Changing a nanobody against U2 small nuclear ribonucleoprotein B-like protein

The target, U2 small nuclear ribonucleoprotein B-like protein from Bilateria: MKGTYVERPKLPRSDEPKKKKKEKRMIPTNAVNAAGIPHSALAEQPPNNILFLTNLPPETTAPMVQVLFTQFSGFKEARLVPGRHDIAFVEFETEYQAGMAKDSLQGFKISPTNSIKITYAKK

The starting nanobody, numbered sequentially along the chain: QVQLQESGGGLVQPGGSLRLSCAASGSISSMDGAGWYRQAPGKQREPVAISTRGRSPEYAEPVKGRFTISRDNAQNKVYLQMNSLKPEDTAVYYCWLLFLSRHSISWGQGTQVTVSS

Every structure and binding effect described here is predicted by computation, not measured.

What does Gly54→Lys in the binder's CDR2 do to the starting design? That design is the reference, meaning the best so far, but it has no reliable placement on the target, so the glycine has no known partners. Predicted affinity is about the same, and the reference stays. Adding a long, positive side chain leaves the placement just as uncertain.

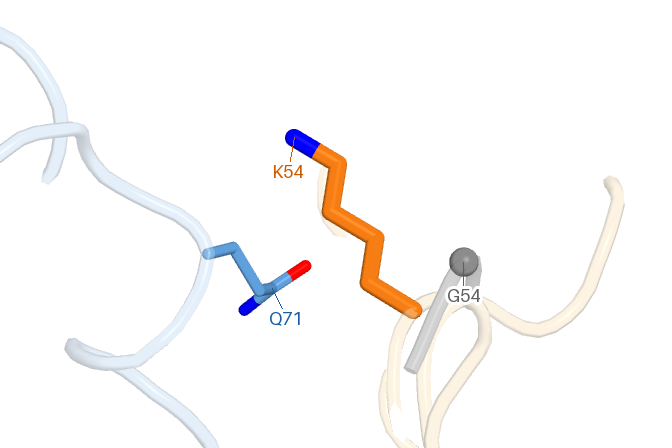
Gly54→Lys with target Gln71; close-ups show the old side chain in gray, the new one in orange and target residues in blue. In every panel, a dashed line is a polar contact in that particular model; a bond that most other predictions lack is treated as absent in the text.

How does Ile105→Asp in CDR3 fare? The isoleucine's contacts are likewise unknown. The variant is a poorer predicted binder and is dropped. A negative charge replaces a hydrophobic side chain, but without a dependable model of the complex the loss cannot be traced to any contact.

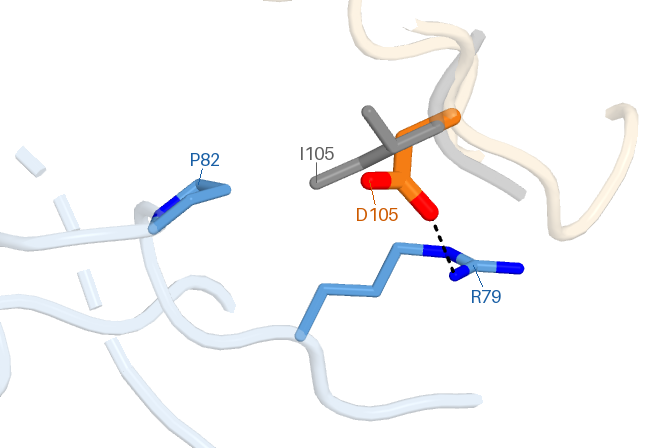
Ile105→Asp with target Arg79 and Pro82, the old binder overlaid on the new pose.

What follows from Thr52→Ser, at a CDR2 position with no established partners? Predicted affinity decreases, so the threonine stays. Serine keeps the hydroxyl and sheds a methyl group, and the binder still finds no clear site.

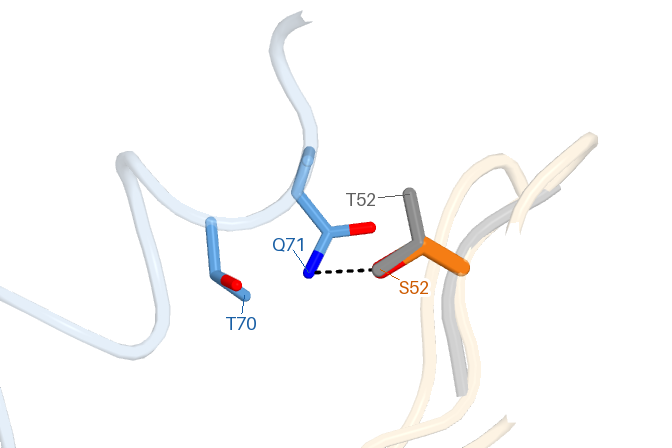
Thr52→Ser with target Thr70 and Gln71, the old binder overlaid on the new pose.

What happens when Arg102→Glu reverses a charge in CDR3? The arginine has no assignable contacts. The modelled interaction gets weaker, and the change is discarded. The target is positively charged overall, yet an added acid does not suffice to settle the binder on it.

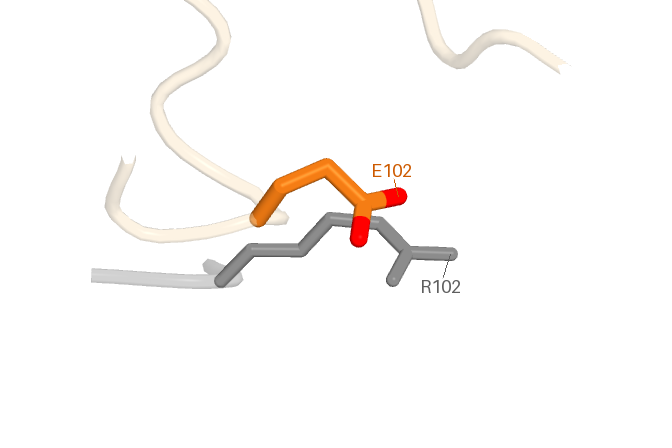
Arg102→Glu, with no target residue near enough to be drawn.

What is the effect of Ile50→Phe in CDR2, where the isoleucine's neighbours on the target are unknown? This change is expected to hurt and is not kept. The docking remains unresolved, giving no evidence on why the aromatic ring does worse.

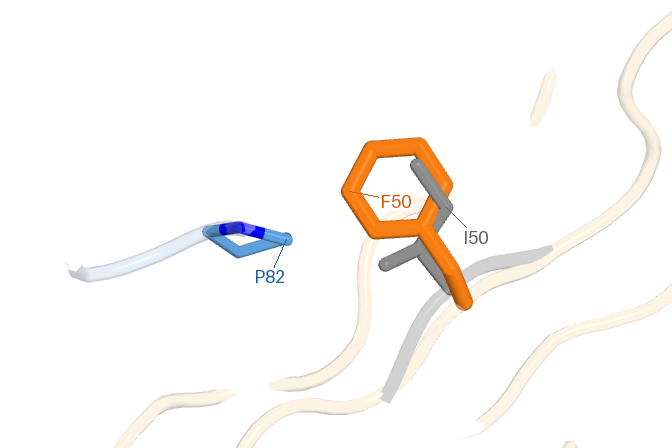
Ile50→Phe with target Pro82, the old binder overlaid on the new pose.

How does the design respond to Asp32→Gln in CDR1? Nothing firm is known of what the aspartate touches. Predicted affinity is lower, and the reference stands. The longer, neutral side chain yields no trustworthy contacts that could explain this.

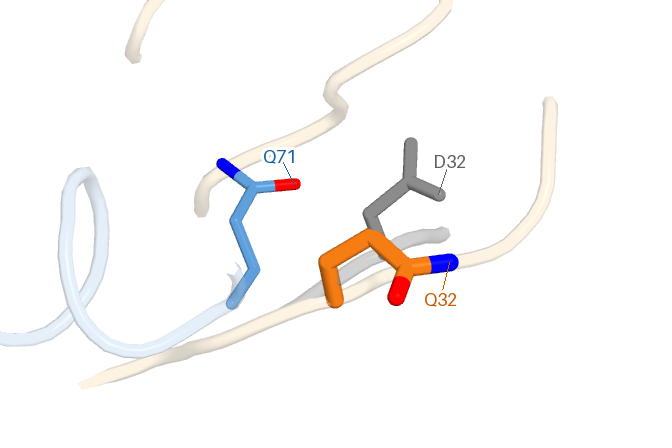
Asp32→Gln with target Gln71.

Where does Arg55→Leu in CDR2 lead? The arginine has no identified partner. The modelled interaction is essentially unchanged, so the starting design remains the reference. Trading this charge for a hydrophobic side chain does not by itself define a binding site.

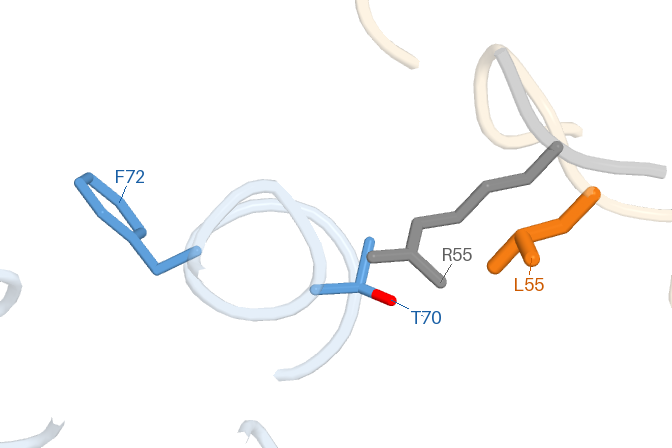
Arg55→Leu with target Thr70 and Phe72.

What if Thr52→Ser, Arg55→Ile and Ile105→Ala are made together? None of the old residues has dependable contacts. The result is a far better predicted binder and becomes the reference, now with a well-defined placement. In CDR2, Ser52 grazes Val67, Thr70 and Gln71 on a target helix, and Ile55 rests against Thr70. In CDR3, Ala105 nestles against target Phe108 and Ile110 and makes a backbone-to-backbone hydrogen bond with Lys109.

A small side chain at binder position 105 may let CDR3 lie close along this target strand while CDR2 meets the helix. No single change can take the credit, however, and Thr52→Ser alone was expected to hurt.

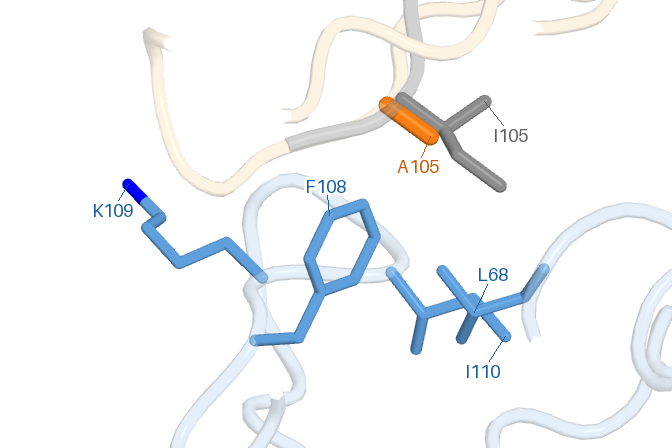
Ile105→Ala with target Leu68, Phe108, Lys109 and Ile110.

What comes of Ser104→Ile in the binder's CDR3? The serine only brushes target Phe108 and Lys109. Predicted affinity decreases, and the serine is retained. Isoleucine does lie against Lys109, but the light touch on Phe108 is gone. The contacts do not clearly explain the loss; perhaps a bulky hydrophobic group is ill suited beside the charged lysine.

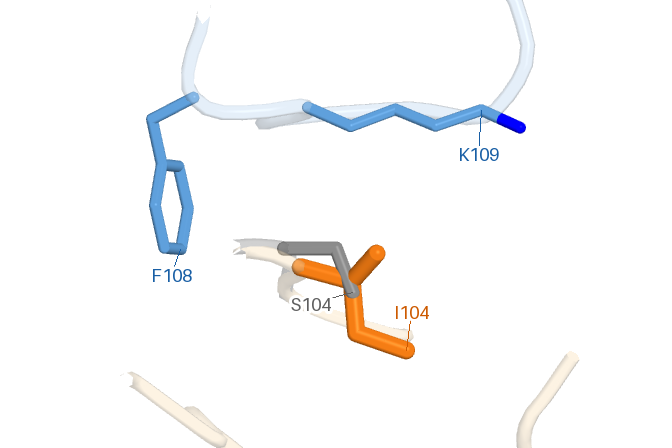
Ser104→Ile with target Phe108 and Lys109, the old binder overlaid on the new pose.

How does His103→Lys in CDR3 compare? The histidine hydrogen-bonds to the backbone of target Ser104 and Gln106, lies against Gly107 and Phe108, and pairs its own backbone with that of Lys109. With lysine the modelled interaction gets weaker, so the reference holds. The links to Gln106, Phe108 and Lys109 survive, but those to Ser104 and Gly107 vanish, and binder Leu98 loses target Val67. A flexible chain probably cannot match a compact ring that offers both a flat face and hydrogen-bonding nitrogens.

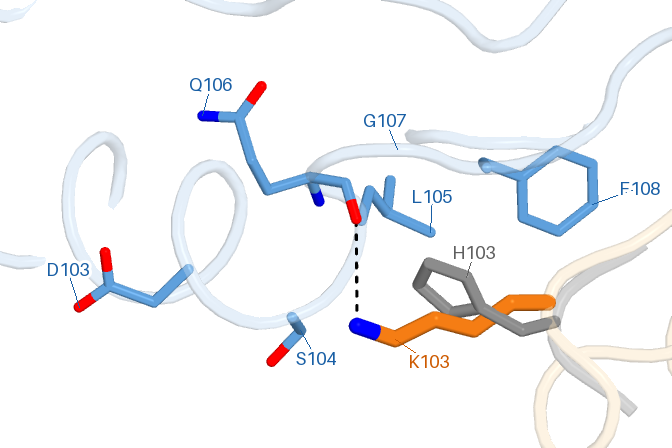
His103→Lys with target Ser104, Leu105, Gln106, Gly107 and Phe108.

What does Ser52→Asn do, given that the serine sits in light contact with target Val67, Thr70 and Gln71? Predicted affinity is much lower, and the change is dropped. The binder no longer has a reliable placement at all. Light contact need not mean spare room: the larger amide may crowd the helix.

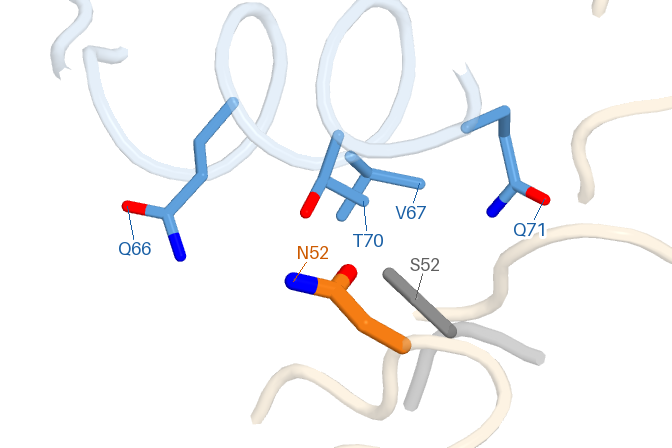
Ser52→Asn with target Gln66, Val67, Thr70 and Gln71.

What is the result of Ala105→Glu? The alanine sits against target Phe108 and Ile110, its backbone bonded to Lys109. This variant is a far poorer predicted binder and is set aside. The nanobody docks differently, with Glu105 forming a salt bridge to target Arg79 and touching Phe89, but also lying near the like-charged Glu91. The original hydrophobic spot likely cannot accept a long acid, and the new salt bridge does not make up for leaving it.

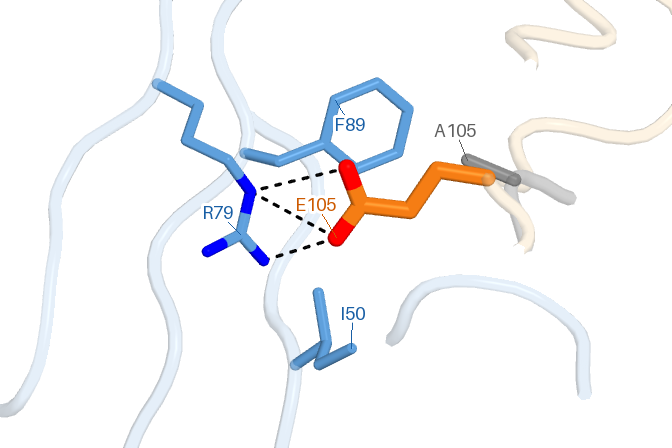
Ala105→Glu with target Ile50, Arg79 and Phe89, the old binder overlaid on the new pose.

How do Ile50→Leu, Ser52→Gly and Leu100→Phe perform as a set? In the reference, Ile50 touches target Pro63, Ser52 skims Val67, Thr70 and Gln71, and Leu100 in CDR3 meets Gln71. Predicted affinity hardly moves, and none of the changes is carried forward. Leu50 adds Val67 to its contacts, Phe100 adds Leu68 and Phe108, and Gly52 only grazes Val67. Binder His103 gains target Leu105 and a hydrogen bond to the Phe108 backbone, while losing its bond to target Ser104. Gains and losses may cancel, but their separate effects are unknown.

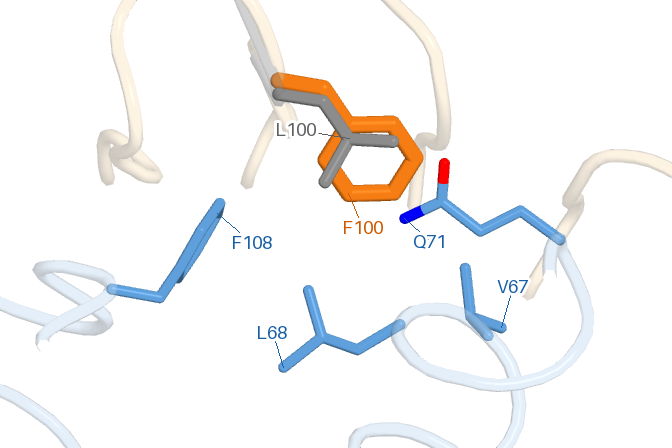
Leu100→Phe with target Val67, Leu68, Gln71 and Phe108, the old binder overlaid on the new pose.

What about Ala105→Thr, where the alanine adjoins target Phe108 and Ile110 and bonds to the Lys109 backbone? Predicted affinity decreases sharply, so alanine stays. Threonine keeps Phe108 and the Lys109 bond, but exchanges the nonpolar contact with Ile110 for a hydrogen bond to its backbone. Binder Leu98 also loses target Val67. Even a modest branched, polar group seems to unseat CDR3, which fits the acids tried here and a preference for something small and nonpolar.

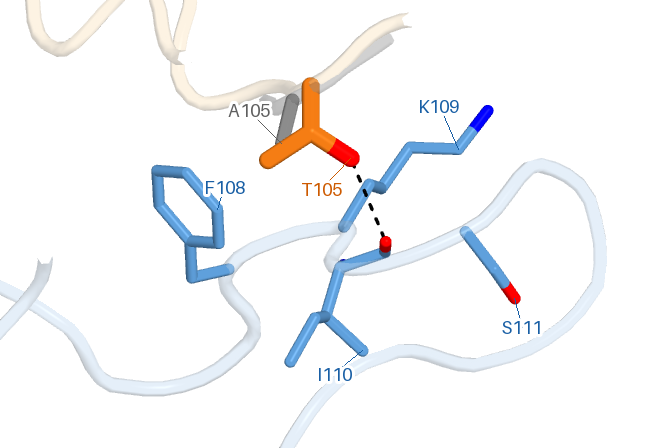
Ala105→Thr with target Phe108, Lys109, Ile110 and Ser111.

What happens with Leu98→Asn in CDR3? The leucine lies among target Val67, Leu68 and Phe108. The modelled interaction gets far weaker, and the change is not kept. No dependable docking remains. Asparagine is similar in size to leucine, so the likely problem is burying a polar amide in a hydrophobic patch.

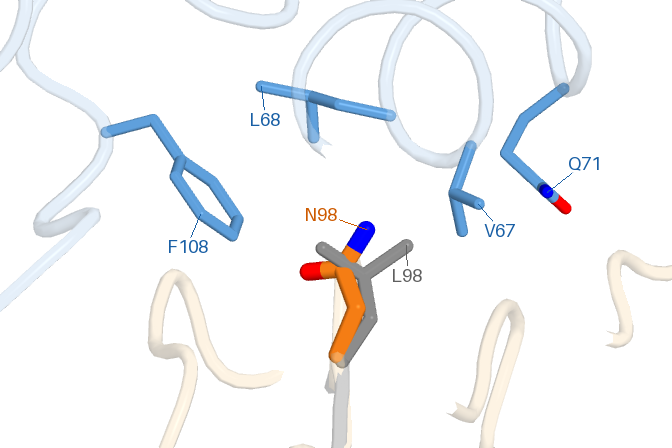
Leu98→Asn with target Val67, Leu68, Gln71 and Phe108, the variant overlaid on the earlier design's pose.

What does Gly54→Lys do in the present reference, where the glycine makes no lasting contact with the target? Predicted affinity increases, and this design becomes the reference. Lys54 leans on target Thr70, presumably through the hydrocarbon part of its chain. Binder His103 picks up target Leu105 and a hydrogen bond to the Phe108 backbone, giving up Gly107 and the bond to target Ser104. The same change made no real difference in the first round, which suggests that its extra reach matters only once CDR2 is seated on the helix.

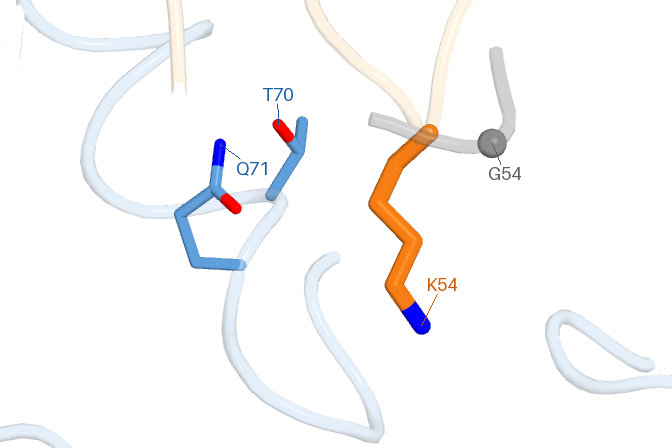
Gly54→Lys with target Thr70 and Gln71.

How does Leu98→Phe turn out? In this reference the leucine touches target Val67, Leu68, Gln71 and Phe108. Predicted affinity is higher, and the change is kept. Phe98 covers Val67, Leu68 and Gln71, though it no longer meets Phe108. Meanwhile binder Ser52 gains a hydrogen bond to Gln71, and Lys54 now lies against that glutamine. The ring probably supplies the hydrophobic surface that asparagine lacked, while fitting the helix in a way that seats CDR2 better.

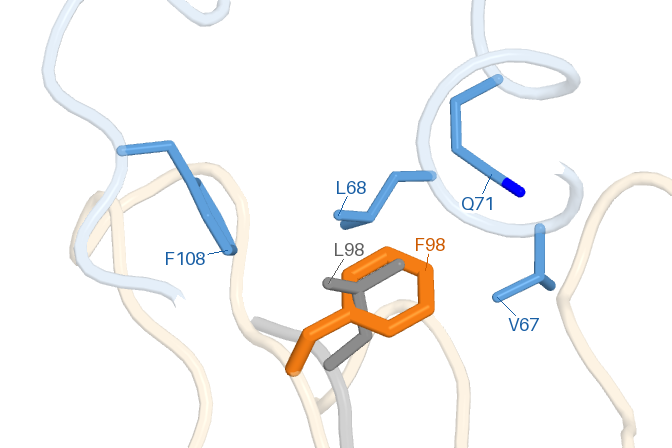
Leu98→Phe with target Val67, Leu68, Gln71 and Phe108.

This design is the best overall, a far better predicted binder than the start, with a confidently modelled interface. It carries Thr52→Ser, Gly54→Lys, Arg55→Ile, Leu98→Phe and Ile105→Ala.

Its sequence: QVQLQESGGGLVQPGGSLRLSCAASGSISSMDGAGWYRQAPGKQREPVAISSRKISPEYAEPVKGRFTISRDNAQNKVYLQMNSLKPEDTAVYYCWLFFLSRHSASWGQGTQVTVSS

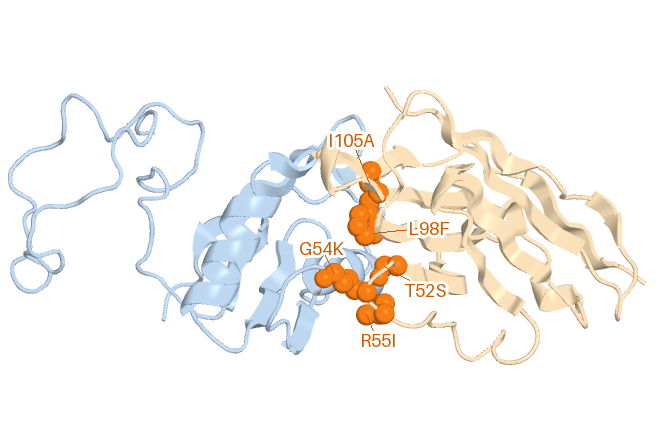
The whole final complex, with the target in pale blue, the binder in pale orange and the side chains that differ from the start as orange spheres.

The predictions favor a binder that covers the target helix from Pro63 to Gln71 with largely hydrophobic side chains. Position 98 needs a nonpolar residue, with phenylalanine the best tried. Around it, binder Trp96 covers Met64, Val67 and Leu68, Ile50 meets Pro63 and Val67, and Leu100 meets Gln71. At Thr70 and Gln71, the favored combination is a small hydrogen-bonding Ser52, a long Lys54 and a nonpolar Ile55. Framework residues also take part, though none was varied: Tyr37 hydrogen-bonds to target Thr61 and touches Met64, Pro47 meets Pro63, and Trp107 meets Glu59 and Met64.

Along the target strand from Gly107 to Ile110, the predictions favor a close-lying CDR3 whose backbone pairs with Lys109. That means histidine at binder position 103 to bond with the target backbone, serine at 104, and a small nonpolar alanine at 105 against Phe108 and Ile110. The changes expected to hurt most are a polar amide at 98, the larger asparagine at 52, and an acidic or branched polar residue at 105. Lysine at 103 and isoleucine at 104 are also disfavored.